# Designing a minibinder against a PadR domain protein

The target is the transcription regulator PadR N-terminal domain-containing protein from Bacillota.

Target sequence: MVSSIDLILLGMVYDQPRSAYDIQKHVEYRNLSHWVKISSPSVYKKLRVLEQKGYLMTKRQREGNMPEKSIYSLTREGRKYFHELMHEISAQPFEILFDFNAVVVSLNKVDKEEGLECVQRIAQSLQDTRTYLSMQRDVKKEIPYVGRSILEQQLSVCETLLTWCHTLCEELKSSDGLEKMKELP

Starting binder sequence: MLEAFEEFKEALAEVTDEEELDEVFDAFMSFVASHTLNPEDEKEYEYVFQLFEQKYDHFLKNGGFDDDDQ

Computed backbone of the complex, before any changes:
Amino acid sequence: MVSSIDLILLGMVYDQPRSAYDIQKHVEYRNLSHWVKISSPSVYKKLRVLEQKGYLMTKRQREGNMPEKSIYSLTREGRKYFHELMHEISAQPFEILFDFNAVVVSLNKVDKEEGLECVQRIAQSLQDTRTYLSMQRDVKKEIPYVGRSILEQQLSVCETLLTWCHTLCEELKSSDGLEKMKELP
Amino acid sequence: MLEAFEEFKEALAEVTDEEELDEVFDAFMSFVASHTLNPEDEKEYEYVFQLFEQKYDHFLKNGGFDDDDQ
Repeated sequence: MVSSIDLILLGMVYDQPRSAYDIQKHVEYRNLSHWVKISSPSVYKKLRVLEQKGYLMTKRQREGNMPEKSIYSLTREGRKYFHELMHEISAQPFEILFDFNAVVVSLNKVDKEEGLECVQRIAQSLQDTRTYLSMQRDVKKEIPYVGRSILEQQLSVCETLLTWCHTLCEELKSSDGLEKMKELP
Repeated sequence: MLEAFEEFKEALAEVTDEEELDEVFDAFMSFVASHTLNPEDEKEYEYVFQLFEQKYDHFLKNGGFDDDDQ
């Protein structure tokens, strides 16, 4: 299984050591849970696993009256693993999967009114997401281009899917859907 | 908000094993993720986060838990 979060975390210390807190704040600032699938709840726990595997190492530091903290840095093995993940993740087959396709494939099993309501709900969800992403783009103009590019990518996907929803609604409106529940080959 | 941080510090002080530490830490991180922090709250967040780090480091260095830590 691919580990996108491992790649992201290794990248955060690629050029310089960072405390676990600094890494956590960078993950929060970039809002990374919206860019990649993250199934684990804690960045800190993943950092400790990467250290246990030998990809990161730590040094203890005390600053003022603050508790002792760990400064994470990339090991030689961690740098090698980073480049392996860059290759492996970028080489993955691209898949287009949306849960709402389960609804779409069944639209020929329901009457026209029910079908239109389903597509309209899908479209409403996409419109809400587009509104959210537009706000994020406007608020986050100062982040690096690679992050801004992901926001533009996601907006383009929403726009494409909304156009598709409109076409699908027009097809449903123009069909005899109530009498078109036919056996597929 | 500072009252919630004090509650997490109290809970942290009472953990006896790494499983309990994970539970308290997960709760702490979920709380922080669900709130907007002002600068003073951000400073306290960093302090408490580092307390969790110290507790994790303690369990690793000692190979176990400090059962009698009062």

All structures and binding effects here are model predictions, so experiments might show something different.

## Trial 1: F25L and Y45N

What happens when two aromatic binder residues shrink, through F25L and Y45N?

Result: Predicted affinity is about unchanged, and the starting design remains the current lead. The pose shifts, and L25 lies against target S40 and P41, whereas F25 met target Y44. N45 keeps the contact with target Y21 but loses tyrosine's hydrogen bond to target E28. New contacts from binder D26 and E42 may offset the losses.

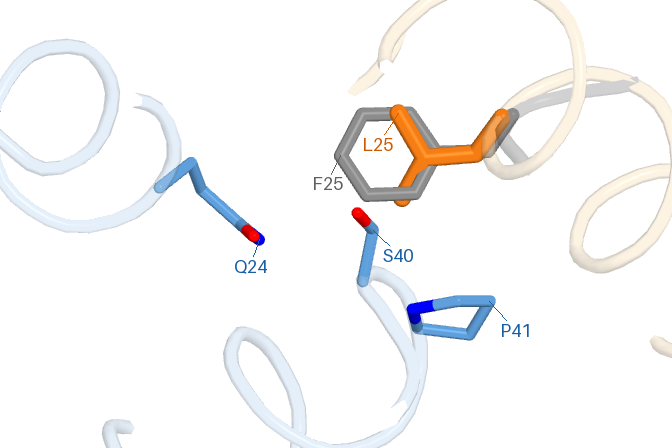
F25L near target Q24, S40 and P41, with the old binder laid onto the new pose (old side chain gray, new one orange, target residues blue). The close-ups each come from a single predicted structure, whose polar contacts are dashed; a bond that most other predictions lack is treated as absent in the text.

## Trial 2: K9M and Q50L

How do the hydrophobic replacements K9M and Q50L affect the complex?

Result: The predicted effect is neutral, so neither is kept. Binder position 9 has no steady target contact before or after. L50 rests on target P67 and K69, as glutamine did, and also reaches target M66, without apparent benefit.

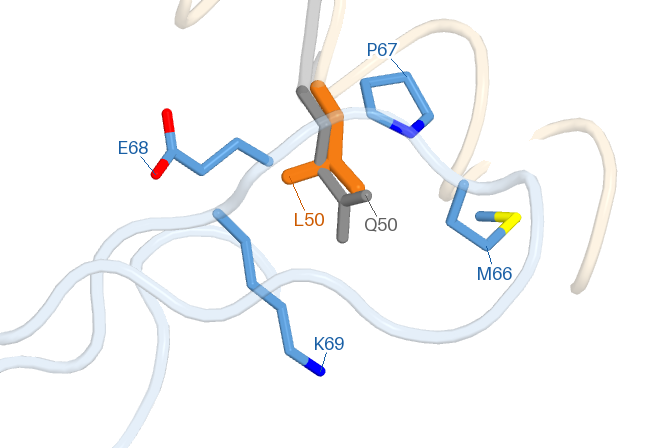
Q50L beside target M66, P67, E68 and K69.

## Trial 3: D22N and D26E

What do D22N and D26E do in the binder's second helix?

Result: The modelled interface holds steady, and the current lead stays. Both aspartates only graze target K45. Afterward, N22 has no lasting contact and the longer E26 leans on target P41, so little seems to depend on either aspartate at this stage.

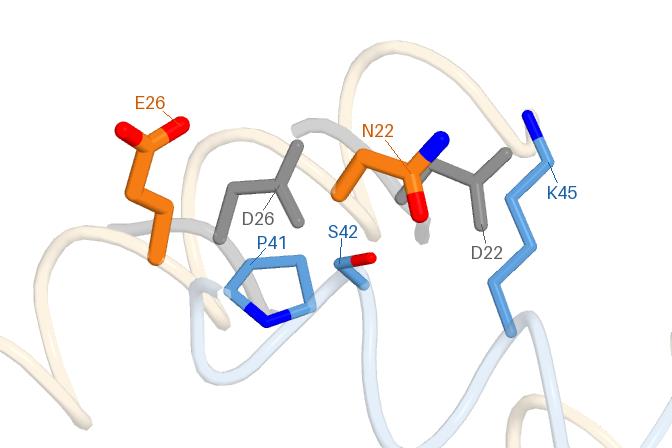
D22N and D26E with target P41, S42 and K45.

## Trial 4: F25L and E42V

How does F25L fare alongside E42V?

Result: Predicted affinity decreases, and the pair is dropped. L25 retains the contact with target Y44 and adds target S40 and P41. Binder E42 had a salt bridge to target K25 and a hydrogen bond to target Y21; nonpolar valine makes neither and just brushes that tyrosine. Since F25L is tolerated in trial 1, the missing glutamate is the likelier cause.

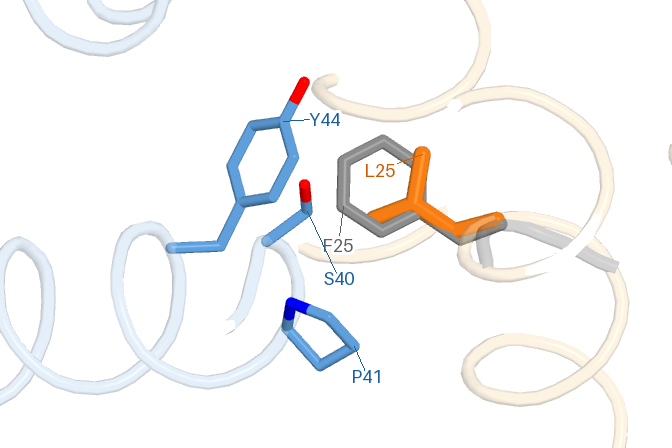
F25L with target S40, P41 and Y44, the old binder superimposed on the new pose.

## Trial 5: D26E and E53Q

What follows from two chemically conservative replacements, D26E and E53Q?

Result: The predicted effect is strongly negative, and both are discarded. In the current lead, binder E53 lies against target Y44 and hydrogen-bonds to the backbone of target S70, while binder D26 skims target K45. The variant cannot be placed reliably on the target, leaving no new contacts to interpret. The tolerance of D26E in trial 3 casts suspicion on E53Q or the combination.

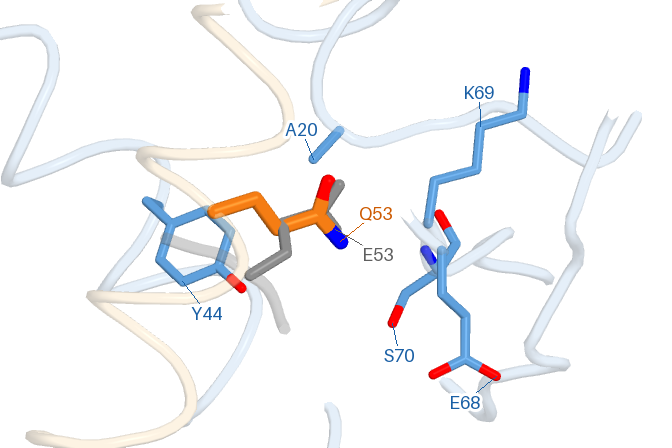
E53Q with target A20, Y44, E68, K69 and S70.

## Trial 6: M29W

What does a bulkier side chain, M29W, do in the second helix?

Result: Predicted affinity increases, and this variant becomes the current lead. Methionine touched only target Q24, whereas tryptophan spans target Y21, Q24, K25 and S40. Its broad, flat ring probably covers more of this helical surface, including the carbon stems of the polar side chains. Binder F25, A33 and E42 also gain contacts, although binder Y45 loses its hydrogen bond to target E28.

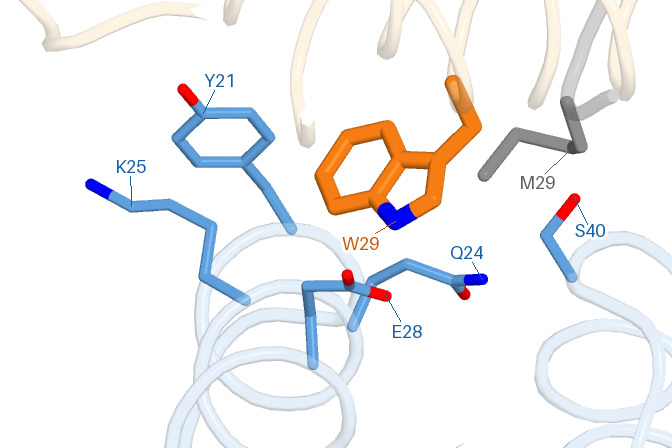
M29W among target Y21, Q24, K25, E28 and S40.

## Trial 7: Q54Y

How does the binder respond to an aromatic ring in its third helix, Q54Y?

Result: Predicted affinity stays about level, and Q54 is retained. The glutamine only brushes target P67 and E68, and tyrosine finds no steady partner. A large ring presumably offers little where it does not settle against the target.

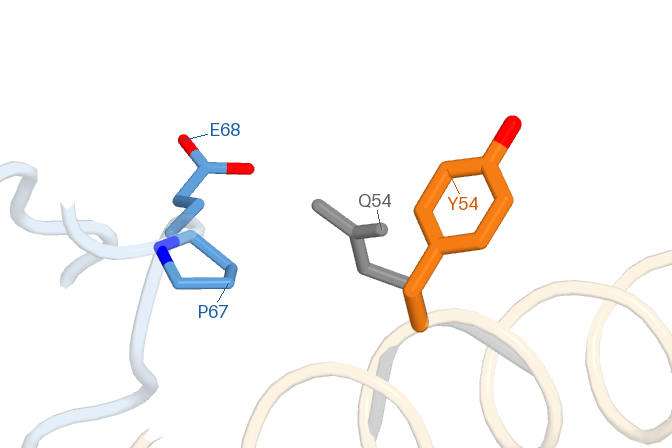
Q54Y near target P67 and E68.

## Trial 8: F49Y and L60F

What comes of combining F49Y with L60F?

Result: The pair is predicted to stabilize the complex and joins M29W in the current lead. Y49 preserves the ring's contacts with target A20, Y21 and Q24, adding hydrogen bonds to target Q24 and the A20 backbone. F60 lies against target R48, as leucine did, and extends to target Q52.

The binder's tail also engages: its F65 meets target R48, and its D67 forms salt bridges with target K46 and K53. The added hydroxyl and the larger ring are both plausible contributors, but their effects cannot be separated.

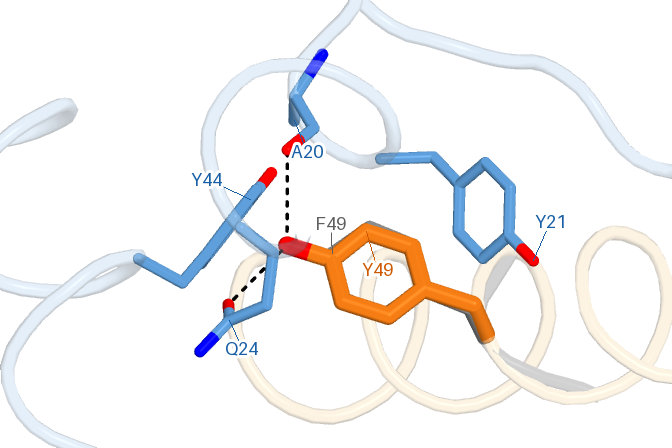
F49Y with target A20, Y21, Q24 and Y44.

## Trial 9: Y45H and E53A

What is the effect of two smaller side chains, Y45H and E53A?

Result: The modelled interface improves, and both replacements enter the current lead. H45 stays against target Y21 and adds a hydrogen bond to it. A53 gives up glutamate's hydrogen bonds to target S70 but still touches target Y44, now with a hydrogen bond from the binder backbone. Binder F65 reaches that tyrosine too.

Alanine may let the helix settle closer, though neither replacement is tested alone. Position 53 evidently needs no charge here, so charge loss alone is a doubtful explanation for trial 5.

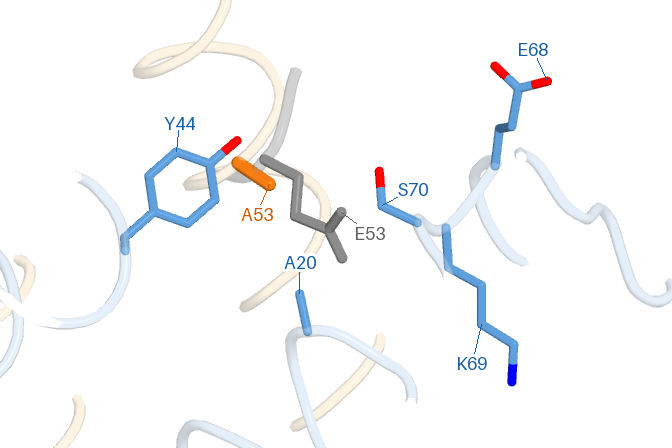
E53A with target A20, Y44, E68, K69 and S70.

## Trial 10: Q50L

What does Q50L do on its own?

Result: The predicted effect is neutral, and Q50 stays. Leucine and glutamine both lie against target P67 and K69. Together with trial 2, this suggests that the site accepts either a polar or a nonpolar side chain of roughly this size.

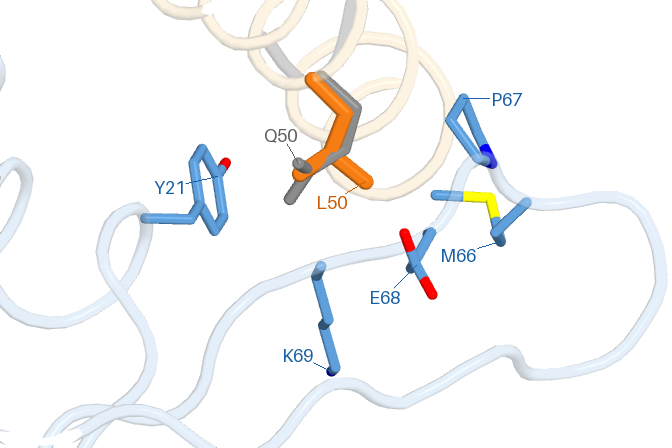
Q50L amid target Y21, M66, P67, E68 and K69.

## Trial 11: Y47N and L51I

How does the complex respond to Y47N with L51I?

Result: Predicted affinity decreases sharply, and the current lead stands. Binder Y47 covered target M66 and P67, a hydrophobic stretch of loop, but the small, polar N47 hardly reaches the methionine. I51 loses leucine's faint contact with target P67, and contacts along the binder's second helix rearrange. Removing the aromatic cover is a plausible cause, although isoleucine, which suits helices less than leucine does, may contribute.

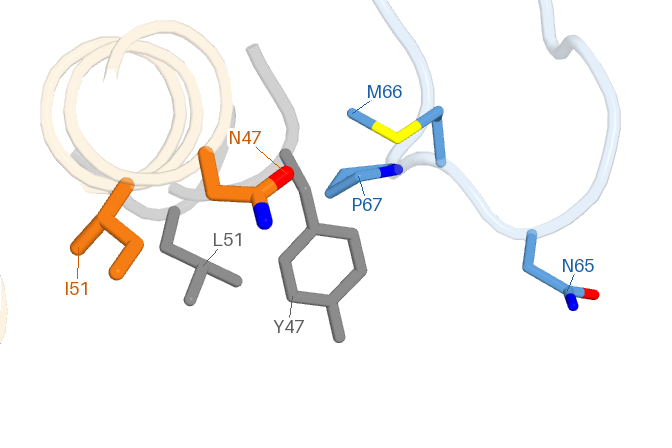
Y47N and L51I beside target N65, M66 and P67.

## Trial 12: H35Q and Q50L

What happens when the loop replacement H35Q accompanies Q50L?

Result: Predicted affinity is much the same, so neither is adopted. Binder position 35 has no steady contact in either form, and L50 again matches glutamine on target P67 and K69. The tail loses its links from F65 to target Y44 and from D69 to target K46 at no evident cost.

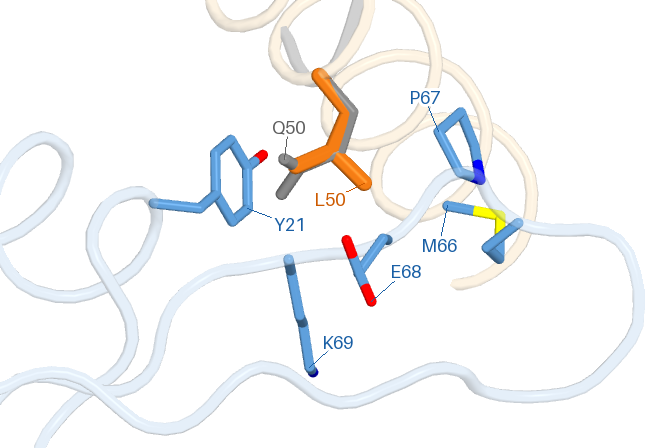
Q50L with target Y21, M66, P67, E68 and K69.

## Trial 13: E42N and D57E

What comes of altering two acidic binder residues, through E42N and D57E?

Result: The pair is predicted to destabilize the complex and is set aside. E57 preserves aspartate's hydrogen bond to target Y44 and its salt bridges with target R48 and R60. Uncharged N42, however, loses the salt bridge to target K25 and only grazes target Y21. As in trial 4, this points to the value of binder E42, though neither trial isolates it.

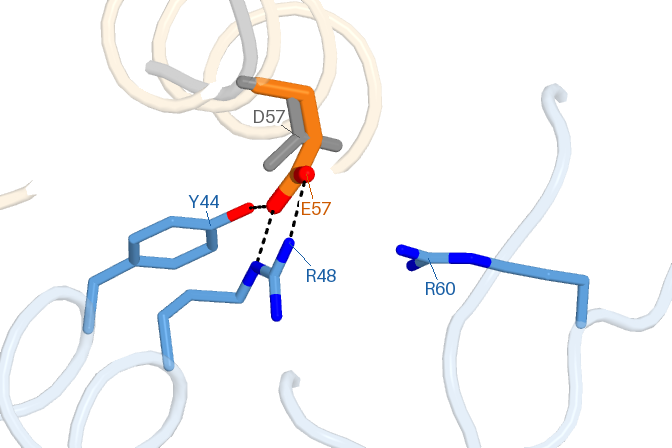
D57E with target Y44, R48 and R60.

## Trial 14: E46F and Q70E

How do E46F and the terminal replacement Q70E fare together?

Result: The modelled interface deteriorates, and neither is carried forward. F46 touches target Y21, M66 and K69 but cannot reproduce glutamate's salt bridge to that lysine. E70 loses glutamine's marginal contact with target K46, and several other tail contacts disappear. Added hydrophobic contact may not repay the lost charge pairing, though the tail could also matter.

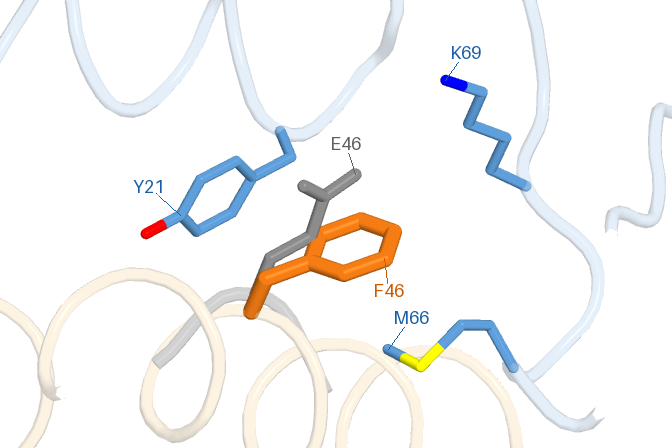
E46F next to target Y21, M66 and K69.

## Trial 15: W29L and K43F

What if one ring is removed and another added, with W29L and K43F?

Result: The predicted effect is negative, leaving the current lead in place. W29 spanned target Y21, Q24, K25, E28 and S40, whereas leucine reaches only target Q24 and S42. F43 keeps lysine's contact with target M66 and adds target N65. Given trial 6, the loss of tryptophan's broad coverage is the likelier explanation.

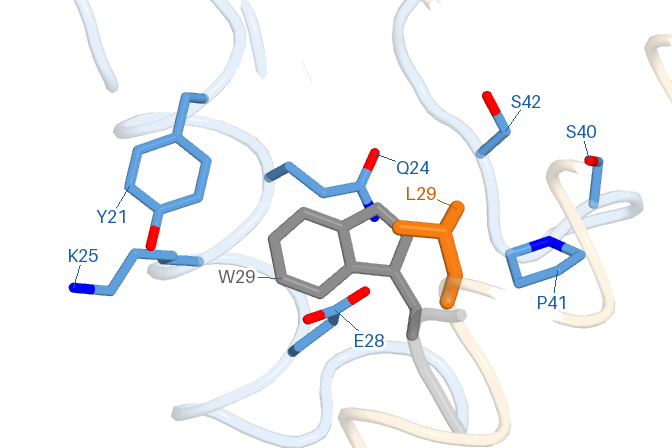
W29L with target Y21, Q24, K25, E28, S40, P41 and S42.

## Trial 16: D22L and L51N

What is the effect of pairing D22L with L51N?

Result: The modelled interface deteriorates markedly, and both are rejected. In the current lead, binder D22 touches target P41 and forms a salt bridge with target K45; leucine keeps only the proline contact. N51, like L51, scarcely meets target P67. The lost salt bridge, not yet present in trial 3, may matter, as may asparagine's low helix propensity, but the contacts do not fully explain so large a change.

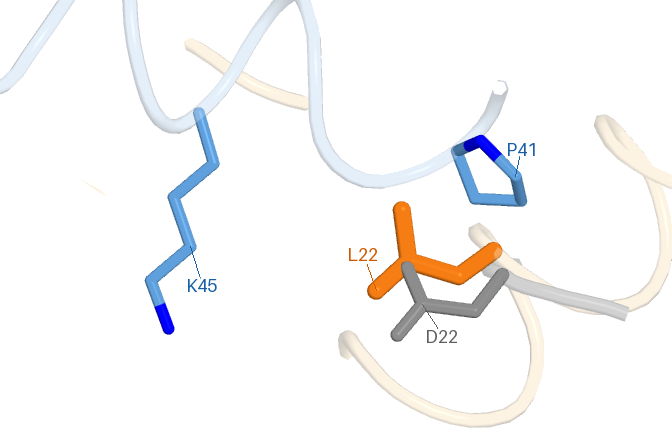
D22L beside target P41 and K45.

## Trial 17: L2K

What does a positive charge near the binder's N-terminus, L2K, do?

Result: Predicted affinity is essentially unchanged, and L2 stays. Neither side chain makes steady contact with the target from this spot in the first helix. Binder D69 loses its salt bridge to target K46, which again appears dispensable.

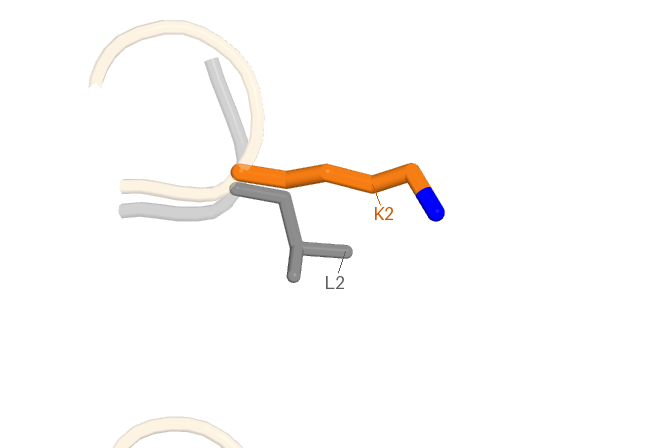
L2K, with no target residue close enough to be drawn.

## Trial 18: A33L and L51F

How do two larger hydrophobic residues, A33L and L51F, affect the design?

Result: They are predicted to destabilize the complex and are not kept. In the binder's loop, A33 only skimmed target L32, while L33 rests on target E28. F51 makes fuller contact with target P67 than leucine did. Elsewhere, hydrogen bonds from binder H45 and A53 vanish as others from binder E42 and Y49 appear, so the contacts offer no clear explanation.

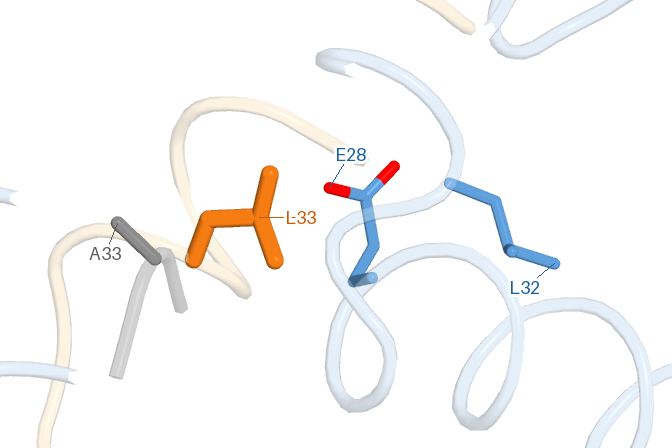
A33L near target E28 and L32.

## The final design and what this target wants

The best design is the one from trial 9, carrying M29W, Y45H, F49Y, E53A and L60F. Its predicted affinity is far above that of the start, and its interface is modelled with confidence.

Final binder sequence: MLEAFEEFKEALAEVTDEEELDEVFDAFWSFVASHTLNPEDEKEHEYVYQLFAQKYDHFFKNGGFDDDDQ

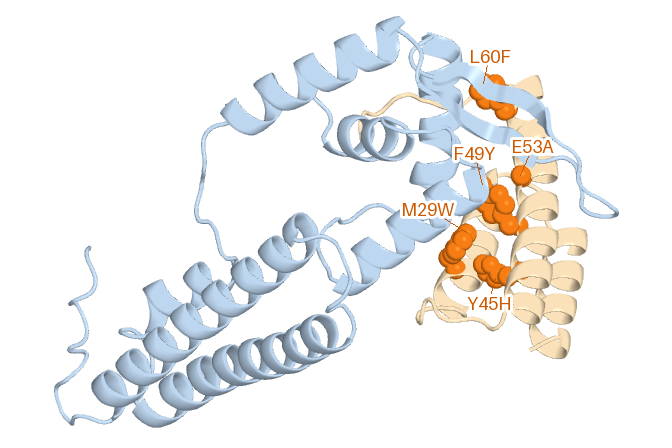
The whole final complex, with the target pale blue, the binder pale orange and side chains that differ from the start as orange spheres.

The predictions favor broad aromatic contacts from the binder's second and third helices. The clearest case is tryptophan at position 29, covering the surface around target Y21 and Q24. Paired replacements also support tyrosine at 47 against target M66 and P67, tyrosine at 49 beside target A20 and Q24, and phenylalanine at 60 against target R48 and Q52. A hydrogen-bonding histidine at 45 and a small alanine at 53 are favored together, facing target Y21 and Y44 respectively.

Around these contacts, the favored design matches the target's basic residues with acids. Binder E42 pairs with target K25, binder E46 with target K69, binder E18 and D22 with target K45, and binder D57 with target R48 and R60.

The predictions argue against shrinking binder W29 or Y47, removing the salt-bridging acids at 22, 42 or 46, or placing glutamine at 53, although each warning rests on paired replacements. Binder L51 also deserves caution, since every variant that changes it fares worse despite its marginal contact. The replacements tried at binder positions 2, 9, 35, 50 and 54 are tolerated but bring no predicted gain.